The binder must settle on a patch of mixed character. A strand near the target's N-terminus offers Thr4, Ile5 and Lys6, with Lys2, Leu3 and Lys9 in loops to either side. Beside it, a helix presents Phe100, Gln103, Tyr104, Leu106 and Glu107. Greasy and aromatic surface therefore lies among charges of both signs, and a binder has to cover the first while answering the second.

The target is an AAC(3)-I family aminoglycoside 3-N-acetyltransferase from *Capnocytophaga stomatis*, possibly one domain of it. Enzymes of this family inactivate aminoglycoside antibiotics by acetylating them. Nothing here has been tested at the bench: the structures and all effects on binding are a model's predictions.

Target sequence: MKLTIKIAKNTAEFKGLLWAYEDAFEWENFQIPKEDYLEKIIRDECCILLIAKQNNEVIGGLTAYLLHNYQIAKSMIYIYDFGIKKAFQNQGIGIQIIDFLKQYALENDIEEIFVSTEQNDNAQALAFYRKSGISEEFNTVNFNYFIA

The binder is a nanobody, numbered sequentially along the chain shown.

Starting binder sequence: QVQLVETGGGLVQAGGSLRLSCAASGRTFSTFAIAWFRQAPGTEREFVALISRSGSTNYADSVKGRFVISRDNDKNMAYLQMNSLKSEDTAIYYCGASRVLNYDDELPPDEIDYWGQGTQVTVSS

Computed backbone of the complex, before any changes:
């Protein structure tokens, strides 16, 4: 079966991606956001929604953001979510999605793609990234401010 | 960024031939699928031909057997050889580049990431 990888063009494709995330991440009680919220995200020039389709089904993809770097005049890509339905994992699909994103970066004169993921209880994701041709790996500390 | 420039359009008699060229700027030409579309006055842009990154081709039924798409990645060029031209082939022809990986059907216009400016082809009887 031939795999299609493309940028999502409409809310139907975006919902397919969200359902793939629900499966891959085992989200509990997930509700699809309202149409106008999805449309806002699709229209965001700094949001990249990649989908992988097989047999007209969205089976996975990633959500990434463009971050403008003013230290040098080149944007960076931050991978926010990256998931593939469990039934389609371990078939090299994730590498193809990363390769697509690398080509997108080259096309747009972007020199850096980065991602952060949990260090503990996250062996599958760590193994994937370590095999995906990363340039470096290092630890960071994440701090949150919750606003009431 | 990719910029595309079409050349080779013009006036030709029915039954004649023309070869359109699409010159690409930018460093990533080989990573795109290249397509030709055309638009006659009062119509929407319609698919003509596609050549994938790997060289696989797809044609609209109306041009199959008459038109041949090709590419030369070393020269950043794509071509559309148009043979046995008919008056209904009269249109502005556009080159387009798409980052879509693997598309088996006719490529819709909204999957084109970069368009050329177009070149006029006029087929007289």
């Amino acid at each position: 079966m031939k795999l299609t990888i493309k940028i999502a063009k409409n809310t139907a494709e975006f919902k397919g991606l969200l359902w793939a995330y629900e499966d891959a991440f085992e989200w509990e009680n997930f509700q699809i956001p309202k149409e106008d919220y999805l449309e806002k995200i699709i229209r965001d020039e700094c949001c990249i929604l990649l989908i992988a389709k097989q047999n007209n089904e969205v089976i996975g993809g990633l959500t990434a953001y463009l971050l403008h770097n003013y230290q040098i005049a080149k944007s960076m890509i931050y991978i926010y979510d990256f998931g593939i339905k469990k039934a389609f994992q371990n078939q090299g699909i994730g590498i193809q999605i990363i390769d697509f994103l690398k080509q997108y970066a080259l096309e747009n004169d972007i020199e850096e793609i980065f991602v952060s993921t949990e260090q503990n209880d996250n062996a599958q994701a760590l193994a994937f990234y370590r095999k995906s041709g990363i340039s470096e790996e290092f630890n960071t500390v994440n701090f949150n401010y919750f606003i009431a | 960024q990719v910029q595309l420039v079409e050349t080779g359009g013009g006036l030709v008699q029915a039954g004649g031939s023309l070869r359109l060229s699409c010159a690409a700027s930018g460093r990533t030409f080989s990573t795109f699928a290249i397509a030709w579309f055309r638009q006659a006055p009062g119509t929407e842009r319609e698919f003509v031909a596609l050549i994938s990154r790997s060289g696989s081709t797809n044609y609209a039924d109306s041009v199959k057997g008459r038109f041949v798409i090709s590419r030369d990645n070393d020269k950043n060029m794509a071509y559309l050889q148009m043979n046995s031209l008919k008056s209904e082939d009269t249109a502005i022809y556009y080159c387009g580049a798409s980052r879509v990986l693997n598309y088996d059907d006719e490529l819709p216009p909204d999957e084109i990431d970069y368009w050329g400016q177009g070149t006029q082809v006029t087929v007289s009887s």

In the starting model, the binder's long CDR3 does most of the work. Its Arg99, Asp104 and Glu111 form salt bridges with the target's Glu107, Lys2 and Lys6, while Leu101 joins Ile5 backbone to backbone. CDR1 lies against the helix.

**Design 1: positions 32 and 104**

The swaps are Phe32 to Tyr in CDR1 and Asp104 to Tyr in CDR3. Phe32 rests against the target's Glu107; Asp104 lies on Lys2 and forms a salt bridge with it. The pair is predicted to diminish binding, so the starting design remains the running best. The model finds no dependable placement for either tyrosine. A likely factor is that Tyr104 lacks the negative charge that answers Lys2.

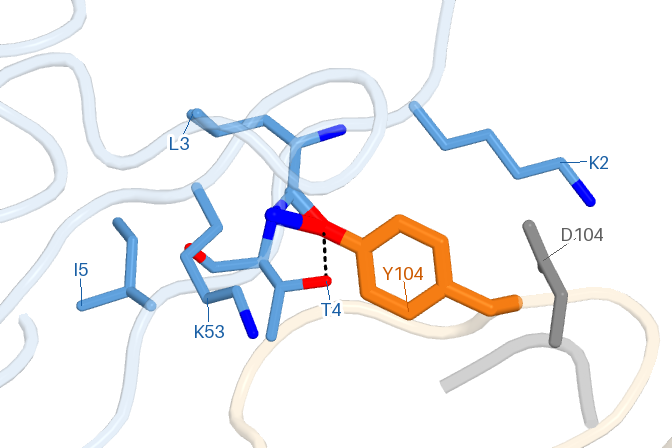
Asp104 to Tyr near the target's Lys2, Leu3 and Thr4, with the old side chain gray, the new one orange and the target's residues blue. The close-ups each come from a single predicted structure, whose polar contacts are dashed; a bond that most other predictions lack is treated as absent in the text.

**Design 2: positions 32 and 102**

Phe32 to Leu is joined by Asn102 to Arg in CDR3. Phe32 again starts against Glu107. Asn102 lies on Lys2, and hydrogen-bonds through its side chain to the backbone of Leu3 and through its own backbone to Thr4. This design comes out behind in the prediction and is set aside. Neither new residue has a pose that can be trusted, but Arg102 probably suits a site beside Lys2 poorly, since both carry positive charge.

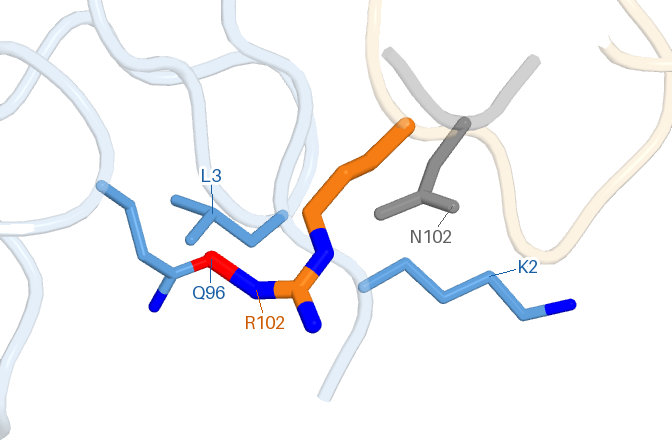
Asn102 to Arg, with the target's Lys2, Leu3 and Gln96.

**Design 3: positions 104 and 114**

Here Asp104 to Tyr returns, now with Tyr114 to Arg, also in CDR3. Asp104 holds its salt bridge to Lys2, and Tyr114 lies against the target's Glu107 and hydrogen-bonds to it. Binding is again predicted to diminish, and the running best stands. The modelled positions of both new side chains are uncertain. Losing the negative charge opposite Lys2 may contribute, though the two swaps cannot be separated.

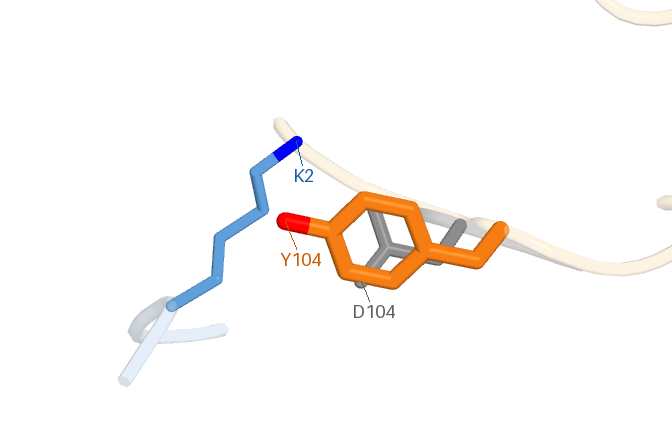
Asp104 to Tyr beside the target's Lys2, with the variant laid onto the earlier design's pose.

**Design 4: positions 100 and 102**

Two CDR3 swaps come together: Val100 to Ile and Asn102 to Gly. Val100 rests on the target's Lys6, while Asn102 makes the Lys2, Leu3 and Thr4 contacts described above. The combination is predicted to boost binding and becomes the running best. Ile100 now reaches Thr4 as well as Lys6. Gly102 gives up its side-chain contacts but keeps the backbone hydrogen bond to Thr4. Elsewhere, the binder's Thr28 meets Glu107 and Leu101 meets Phe100. The larger greasy side chain at 100 may help by covering more surface.

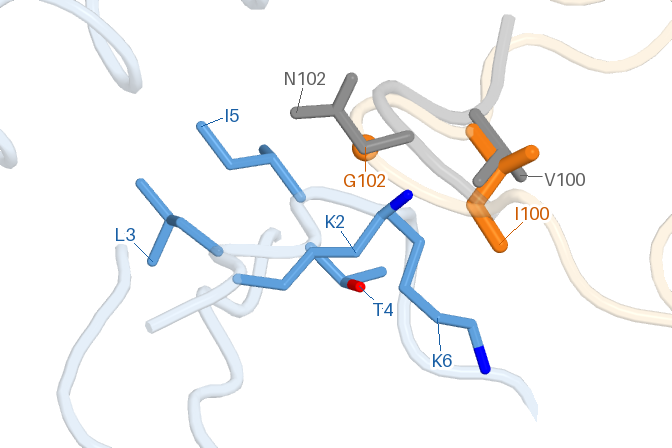
Val100 to Ile and Asn102 to Gly, facing the target's Lys2, Leu3, Thr4, Ile5 and Lys6.

**Design 5: position 53**

A single swap, Arg53 to Ser, changes CDR2. Arg53 has no steady contact with the target. The design comes out ahead in the prediction and is carried forward. Ser53 makes no steady contact either, and the one new feature, the binder's Arg99 lying near the like-charged Lys9, should not help. The contacts leave this gain unexplained.

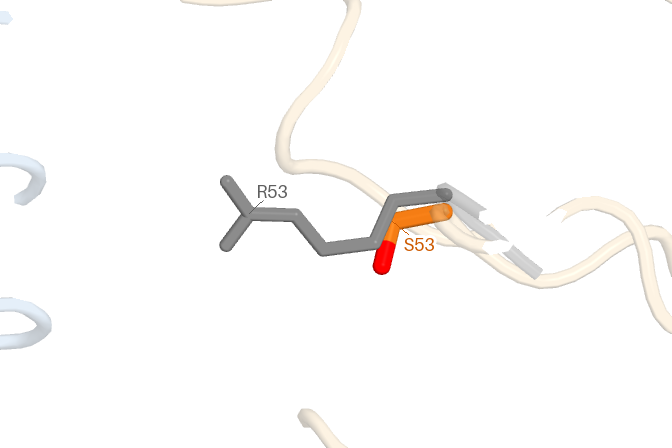
Arg53 to Ser, with no target residue close enough to be drawn.

**Design 6: positions 101 and 103**

Leu101 to Tyr and Tyr103 to Phe alter the middle of CDR3. Leu101 bonds backbone to backbone with the target's Ile5 and lies against Phe100; Tyr103 only grazes Lys2 and Thr4. Together they are predicted to boost binding, giving a new running best. Tyr101 keeps the backbone bond and covers both Ile5 and Phe100, whereas Phe103 makes only slight contact with Lys2. An aromatic ring at 101 plausibly suits this greasy surface.

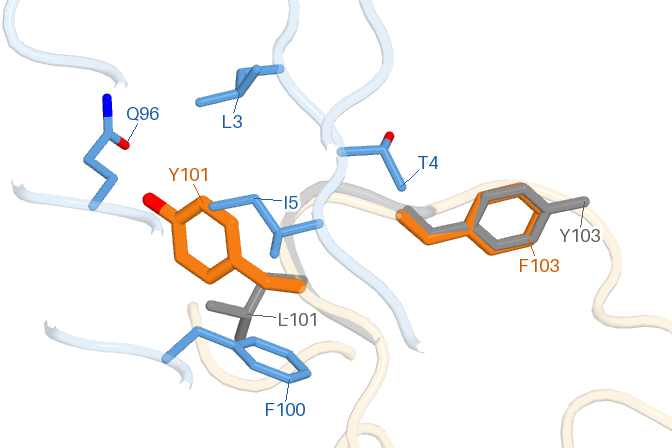
Leu101 to Tyr and Tyr103 to Phe, near the target's Leu3, Thr4, Ile5, Gln96 and Phe100.

**Design 7: positions 100 and 104**

Ile100 to Met is paired with Asp104 to Glu. Ile100 covers Thr4 and Lys6, and Asp104 keeps its salt bridge to Lys2. The prediction puts this design far behind, and the running best is unchanged. Met100 retains both neighbors, but Glu104 has no steady partner. The longer acid may fit less well opposite Lys2, even with its charge preserved.

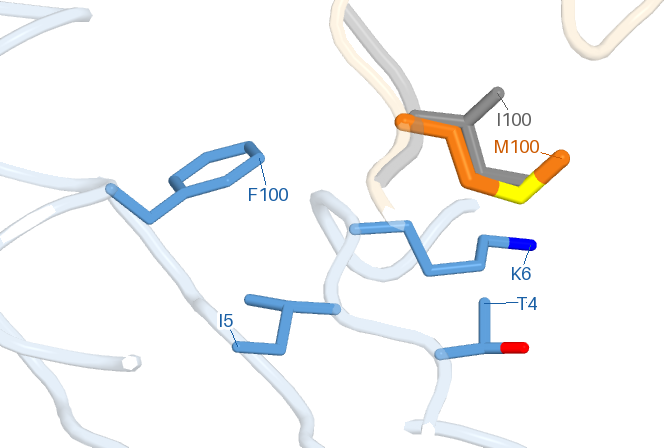
Ile100 to Met, with the target's Thr4, Ile5, Lys6 and Phe100.

**Design 8: positions 99 and 102**

The swaps are Arg99 to Tyr and Gly102 to Leu. Arg99 lies against the target's Ile7, Phe100 and Tyr104 and forms a salt bridge with Glu107, with Lys9 nearby. Gly102 lightly meets Lys2, Leu3 and Thr4. Binding is predicted to diminish greatly, so neither swap is kept. Both new residues are poorly defined in the model. Added bulk where glycine sat is one possible cause.

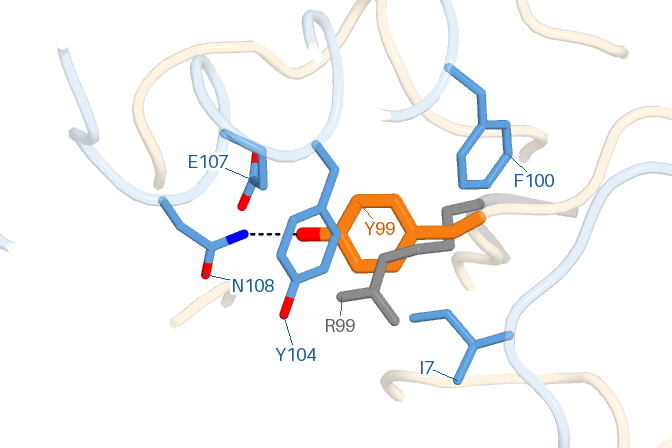
Arg99 to Tyr, near the target's Ile7, Phe100, Tyr104, Glu107 and Asn108.

**Design 9: positions 31 and 102**

Thr31 to Ser in CDR1 accompanies Gly102 to Tyr. Thr31 rests on the target's Gln103, and Gly102 has its light contacts with Lys2, Leu3 and Thr4. The result falls far behind in the prediction; the running best holds. No reliable pose emerges for Ser31 or Tyr102. Bulk at 102 is again a reasonable suspect, but the pairing leaves it unproven.

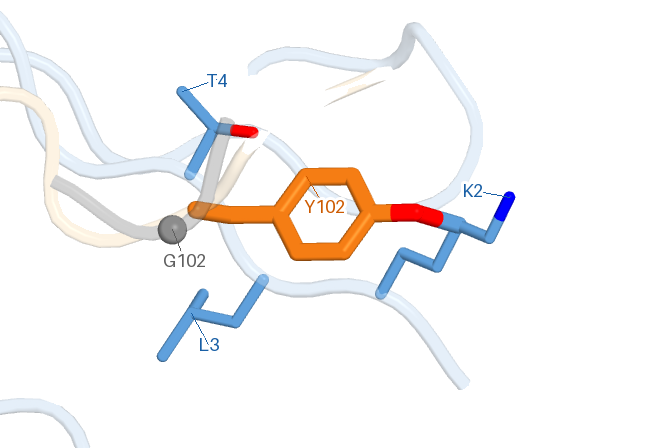
Gly102 to Tyr, beside the target's Lys2, Leu3 and Thr4.

**Design 10: positions 102 and 103**

Gly102 to Asn and Phe103 to Tyr restore two starting residues. Before the swaps, Gly102 touches Lys2, Leu3 and Thr4 lightly, and Phe103 skims Lys2. The design is predicted to diminish binding and is not adopted. Yet Asn102 regains its contact with Lys2, its side-chain hydrogen bond to the backbone of Leu3 and its backbone hydrogen bond to Thr4, while Tyr103 also reaches Thr4 lightly. The contacts do not explain the loss.

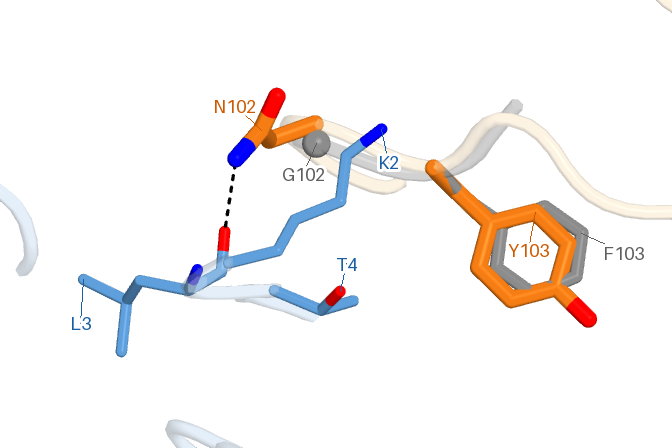
Gly102 to Asn and Phe103 to Tyr, with the target's Lys2, Leu3 and Thr4.

**Design 11: positions 99 and 101**

Arg99 to Ser and Tyr101 to Leu change two central CDR3 residues. Arg99 spans Ile7, Phe100, Tyr104 and Glu107; Tyr101 covers Ile5 and Phe100 and bonds to Ile5's backbone. A large drop in binding is predicted, and the running best stays. The model cannot place either replacement with assurance. Ser99 is probably too small to cover what Arg99 covered.

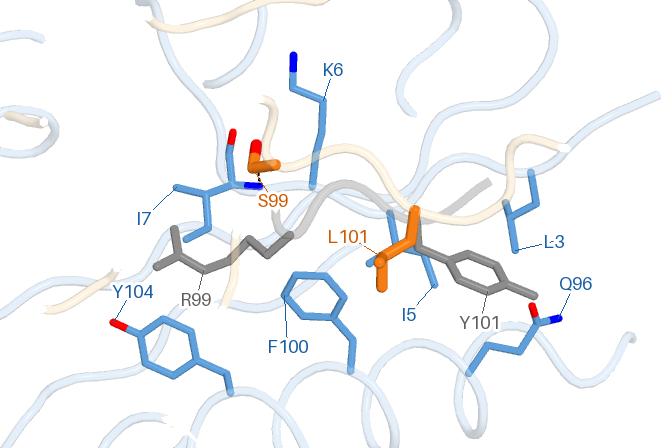
Arg99 to Ser and Tyr101 to Leu, near the target's Leu3, Ile5, Lys6, Ile7, Gln96, Phe100 and Tyr104.

**Design 12: positions 27 and 114**

Arg27 to Phe, in CDR1, is combined with Tyr114 to Lys. Arg27 brushes the target's Leu106; Tyr114 rests on Glu107 and hydrogen-bonds to it. This design comes out far behind in the prediction and is dropped. Phe27 makes slight contact with Glu107, and Lys114 finds no steady partner. Thr31 gains a hydrogen bond to Glu107, but Gln1 loses its backbone bond there, Thr28 leaves Leu106 and Arg99 leaves Ile7. Lysine's opposite charge evidently does not secure Glu107 in this model.

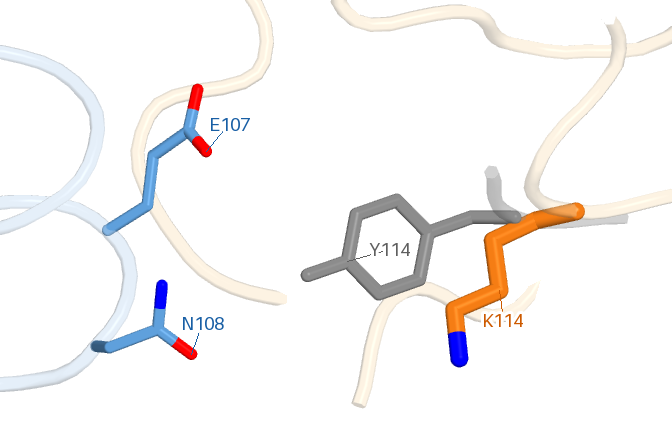
Tyr114 to Lys, with the target's Glu107 and Asn108.

**Design 13: positions 99 and 101**

The same two sites now take Arg99 to Ile and Tyr101 to Gln. The old residues are the salt-bridging Arg99 and the aromatic Tyr101 over Ile5 and Phe100. Binding is predicted to diminish greatly, leaving the running best in place. Ile99 still covers Ile7, Phe100 and Tyr104, but without the salt bridge. Gln101 keeps the backbone bond and Phe100 but leaves Ile5's side chain. Glu111 also loses Lys9, and Tyr114 loses Glu107. Polar Gln101 is likely a poorer match than tyrosine for greasy surface.

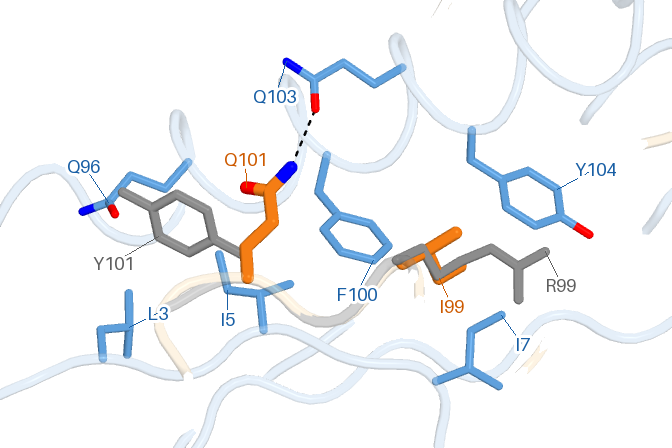
Arg99 to Ile and Tyr101 to Gln, near the target's Leu3, Ile5, Ile7, Gln96, Phe100, Gln103 and Tyr104.

**Design 14: positions 32 and 111**

Phe32 to Pro in CDR1 joins Glu111 to Asp in CDR3. Phe32 lies against Glu107. Glu111 forms a salt bridge with Lys6 and also contacts Lys9, despite the like-charged Glu13 nearby. The pair comes out far behind in the prediction, and the running best survives. Neither new residue can be positioned confidently. Asp111 keeps the charge but is shorter, so it may reach the lysines less well.

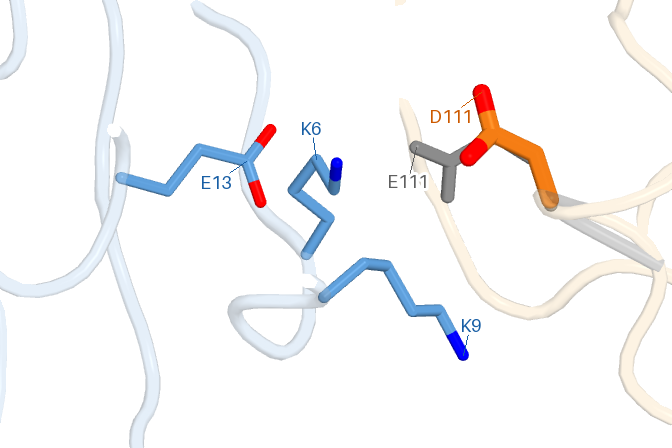
Glu111 to Asp, near the target's Lys6, Lys9 and Glu13, with the variant laid onto the earlier design's pose.

**Design 15: positions 101 and 102**

Tyr101 to Leu and Gly102 to Asn are tried together. Tyr101 covers Ile5 and Phe100 and bonds to Ile5's backbone, next to the lightly touching Gly102. The prediction is for much weaker binding, and neither swap is retained. Leu101 nevertheless keeps all of those contacts, and Asn102 recovers its links to Lys2, Leu3 and Thr4. As in design 10, a fuller set of contacts accompanies a worse result, and the contacts do not say why.

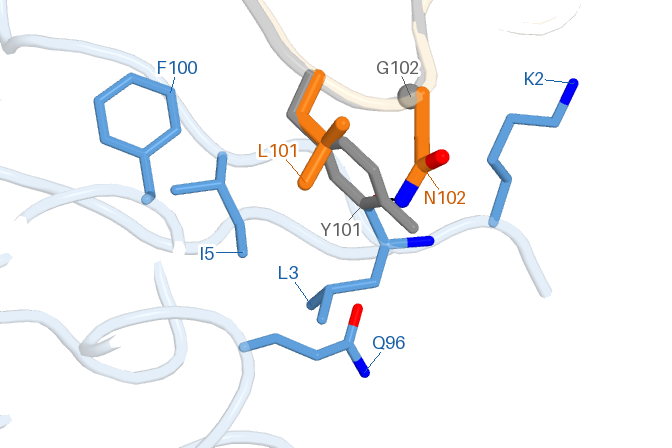
Tyr101 to Leu and Gly102 to Asn, with the target's Lys2, Leu3, Ile5, Gln96 and Phe100.

**Design 16: positions 99 and 101**

Arg99 to Trp and Tyr101 to Trp place two large aromatics in CDR3. Arg99 provides the salt bridge to Glu107 and lies over Ile7, Phe100 and Tyr104; Tyr101 covers Ile5 and Phe100. The pair is predicted to boost binding and becomes the running best. Trp99 now covers Ile7, Phe100, Gln103, Tyr104 and Glu107. Trp101 keeps the backbone bond to Ile5 and lies against Asp99, Phe100 and Gln103. The binder's Val2 and Arg27 also gain contacts on the helix, while Gln1 and Tyr114 lose hydrogen bonds to Glu107 and Glu111 loses Lys9. Broad aromatic cover may outweigh the lost salt bridge.

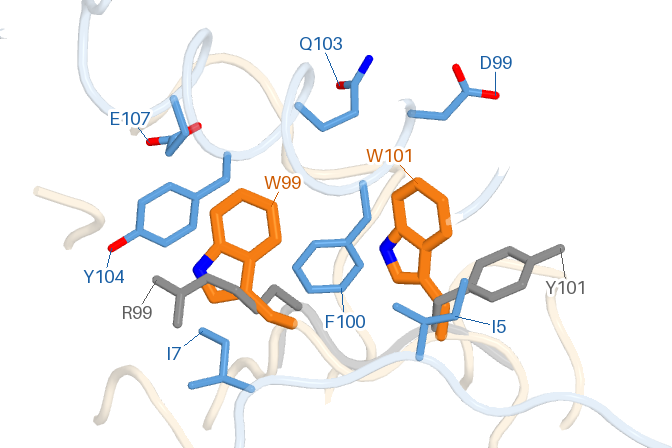
Arg99 to Trp and Tyr101 to Trp, near the target's Ile5, Ile7, Asp99, Phe100, Gln103, Tyr104 and Glu107.

**Design 17: position 27**

The only swap is Arg27 to Trp in CDR1. Arg27 now rests on Leu106, hydrogen-bonds through its side chain to that residue's backbone, forms a backbone hydrogen bond to Glu107 and makes a salt bridge with Asp109. The design comes out far behind in the prediction, and the running best is kept. Trp27 has only a slight contact with Glu107, and Thr28 loses Gln103. With no second swap involved, the predicted loss belongs to this one, probably because tryptophan cannot replace arginine's positive charge.

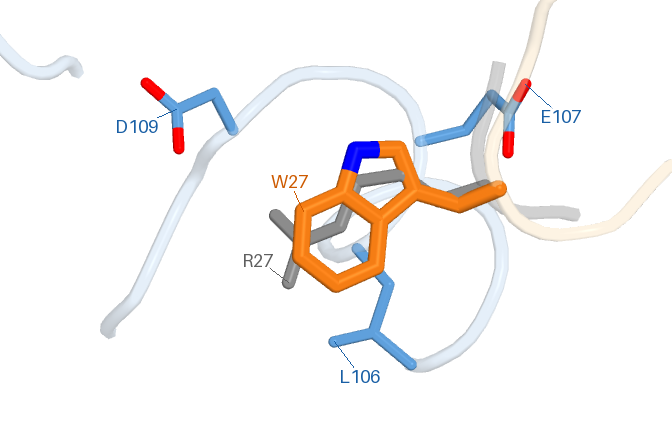
Arg27 to Trp, with the target's Leu106, Glu107 and Asp109.

**What this target wants from a binder**

Design 16 is the overall best, and its binding is predicted to be far stronger than that of the starting design.

Final binder sequence: QVQLVETGGGLVQAGGSLRLSCAASGRTFSTFAIAWFRQAPGTEREFVALISSSGSTNYADSVKGRFVISRDNDKNMAYLQMNSLKSEDTAIYYCGASWIWGFDDELPPDEIDYWGQGTQVTVSS

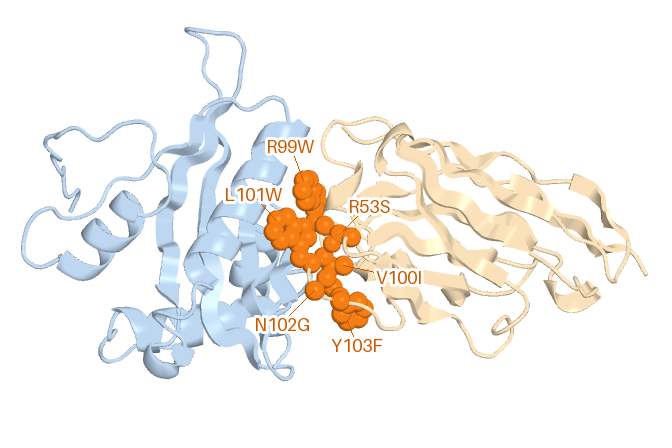
The whole final complex, with the target pale blue, the binder pale orange and the side chains that differ from the start shown as orange spheres.

The predictions favor broad aromatic cover from CDR3 over the target's helix. Position 101 improves in designs that bring in Tyr and then Trp, while returning to Leu or trying Gln accompanies large losses. At 99, Trp does well alongside Trp101, whereas Tyr, Ser and Ile fall far behind in their own pairings. That does not show that any aromatic will do at 99, nor which tryptophan matters more.

Position 102 is best left as Gly: Arg, Leu, Tyr and Asn all appear in losing designs, even when Asn adds contacts. Ile at 100 arrives with Gly102 in a winning design, so its own share is unknown.

Charge matters at the edges. Asp104 suits Lys2 better than Tyr or, apparently, the longer Glu. Glu111 answers Lys6, and shortening it to Asp looks unwise, though that test also changed Phe32. Arg27 is the clearest case: Trp alone is predicted to cost a great deal, and Phe also fares badly in company. At 114, neither Arg nor Lys improves on Tyr. Phe32 has no successful replacement among Tyr, Leu and Pro, each tried with another swap.

Finally, Ser53 is favored over Arg without touching the target, a reminder that contacts alone do not account for every prediction.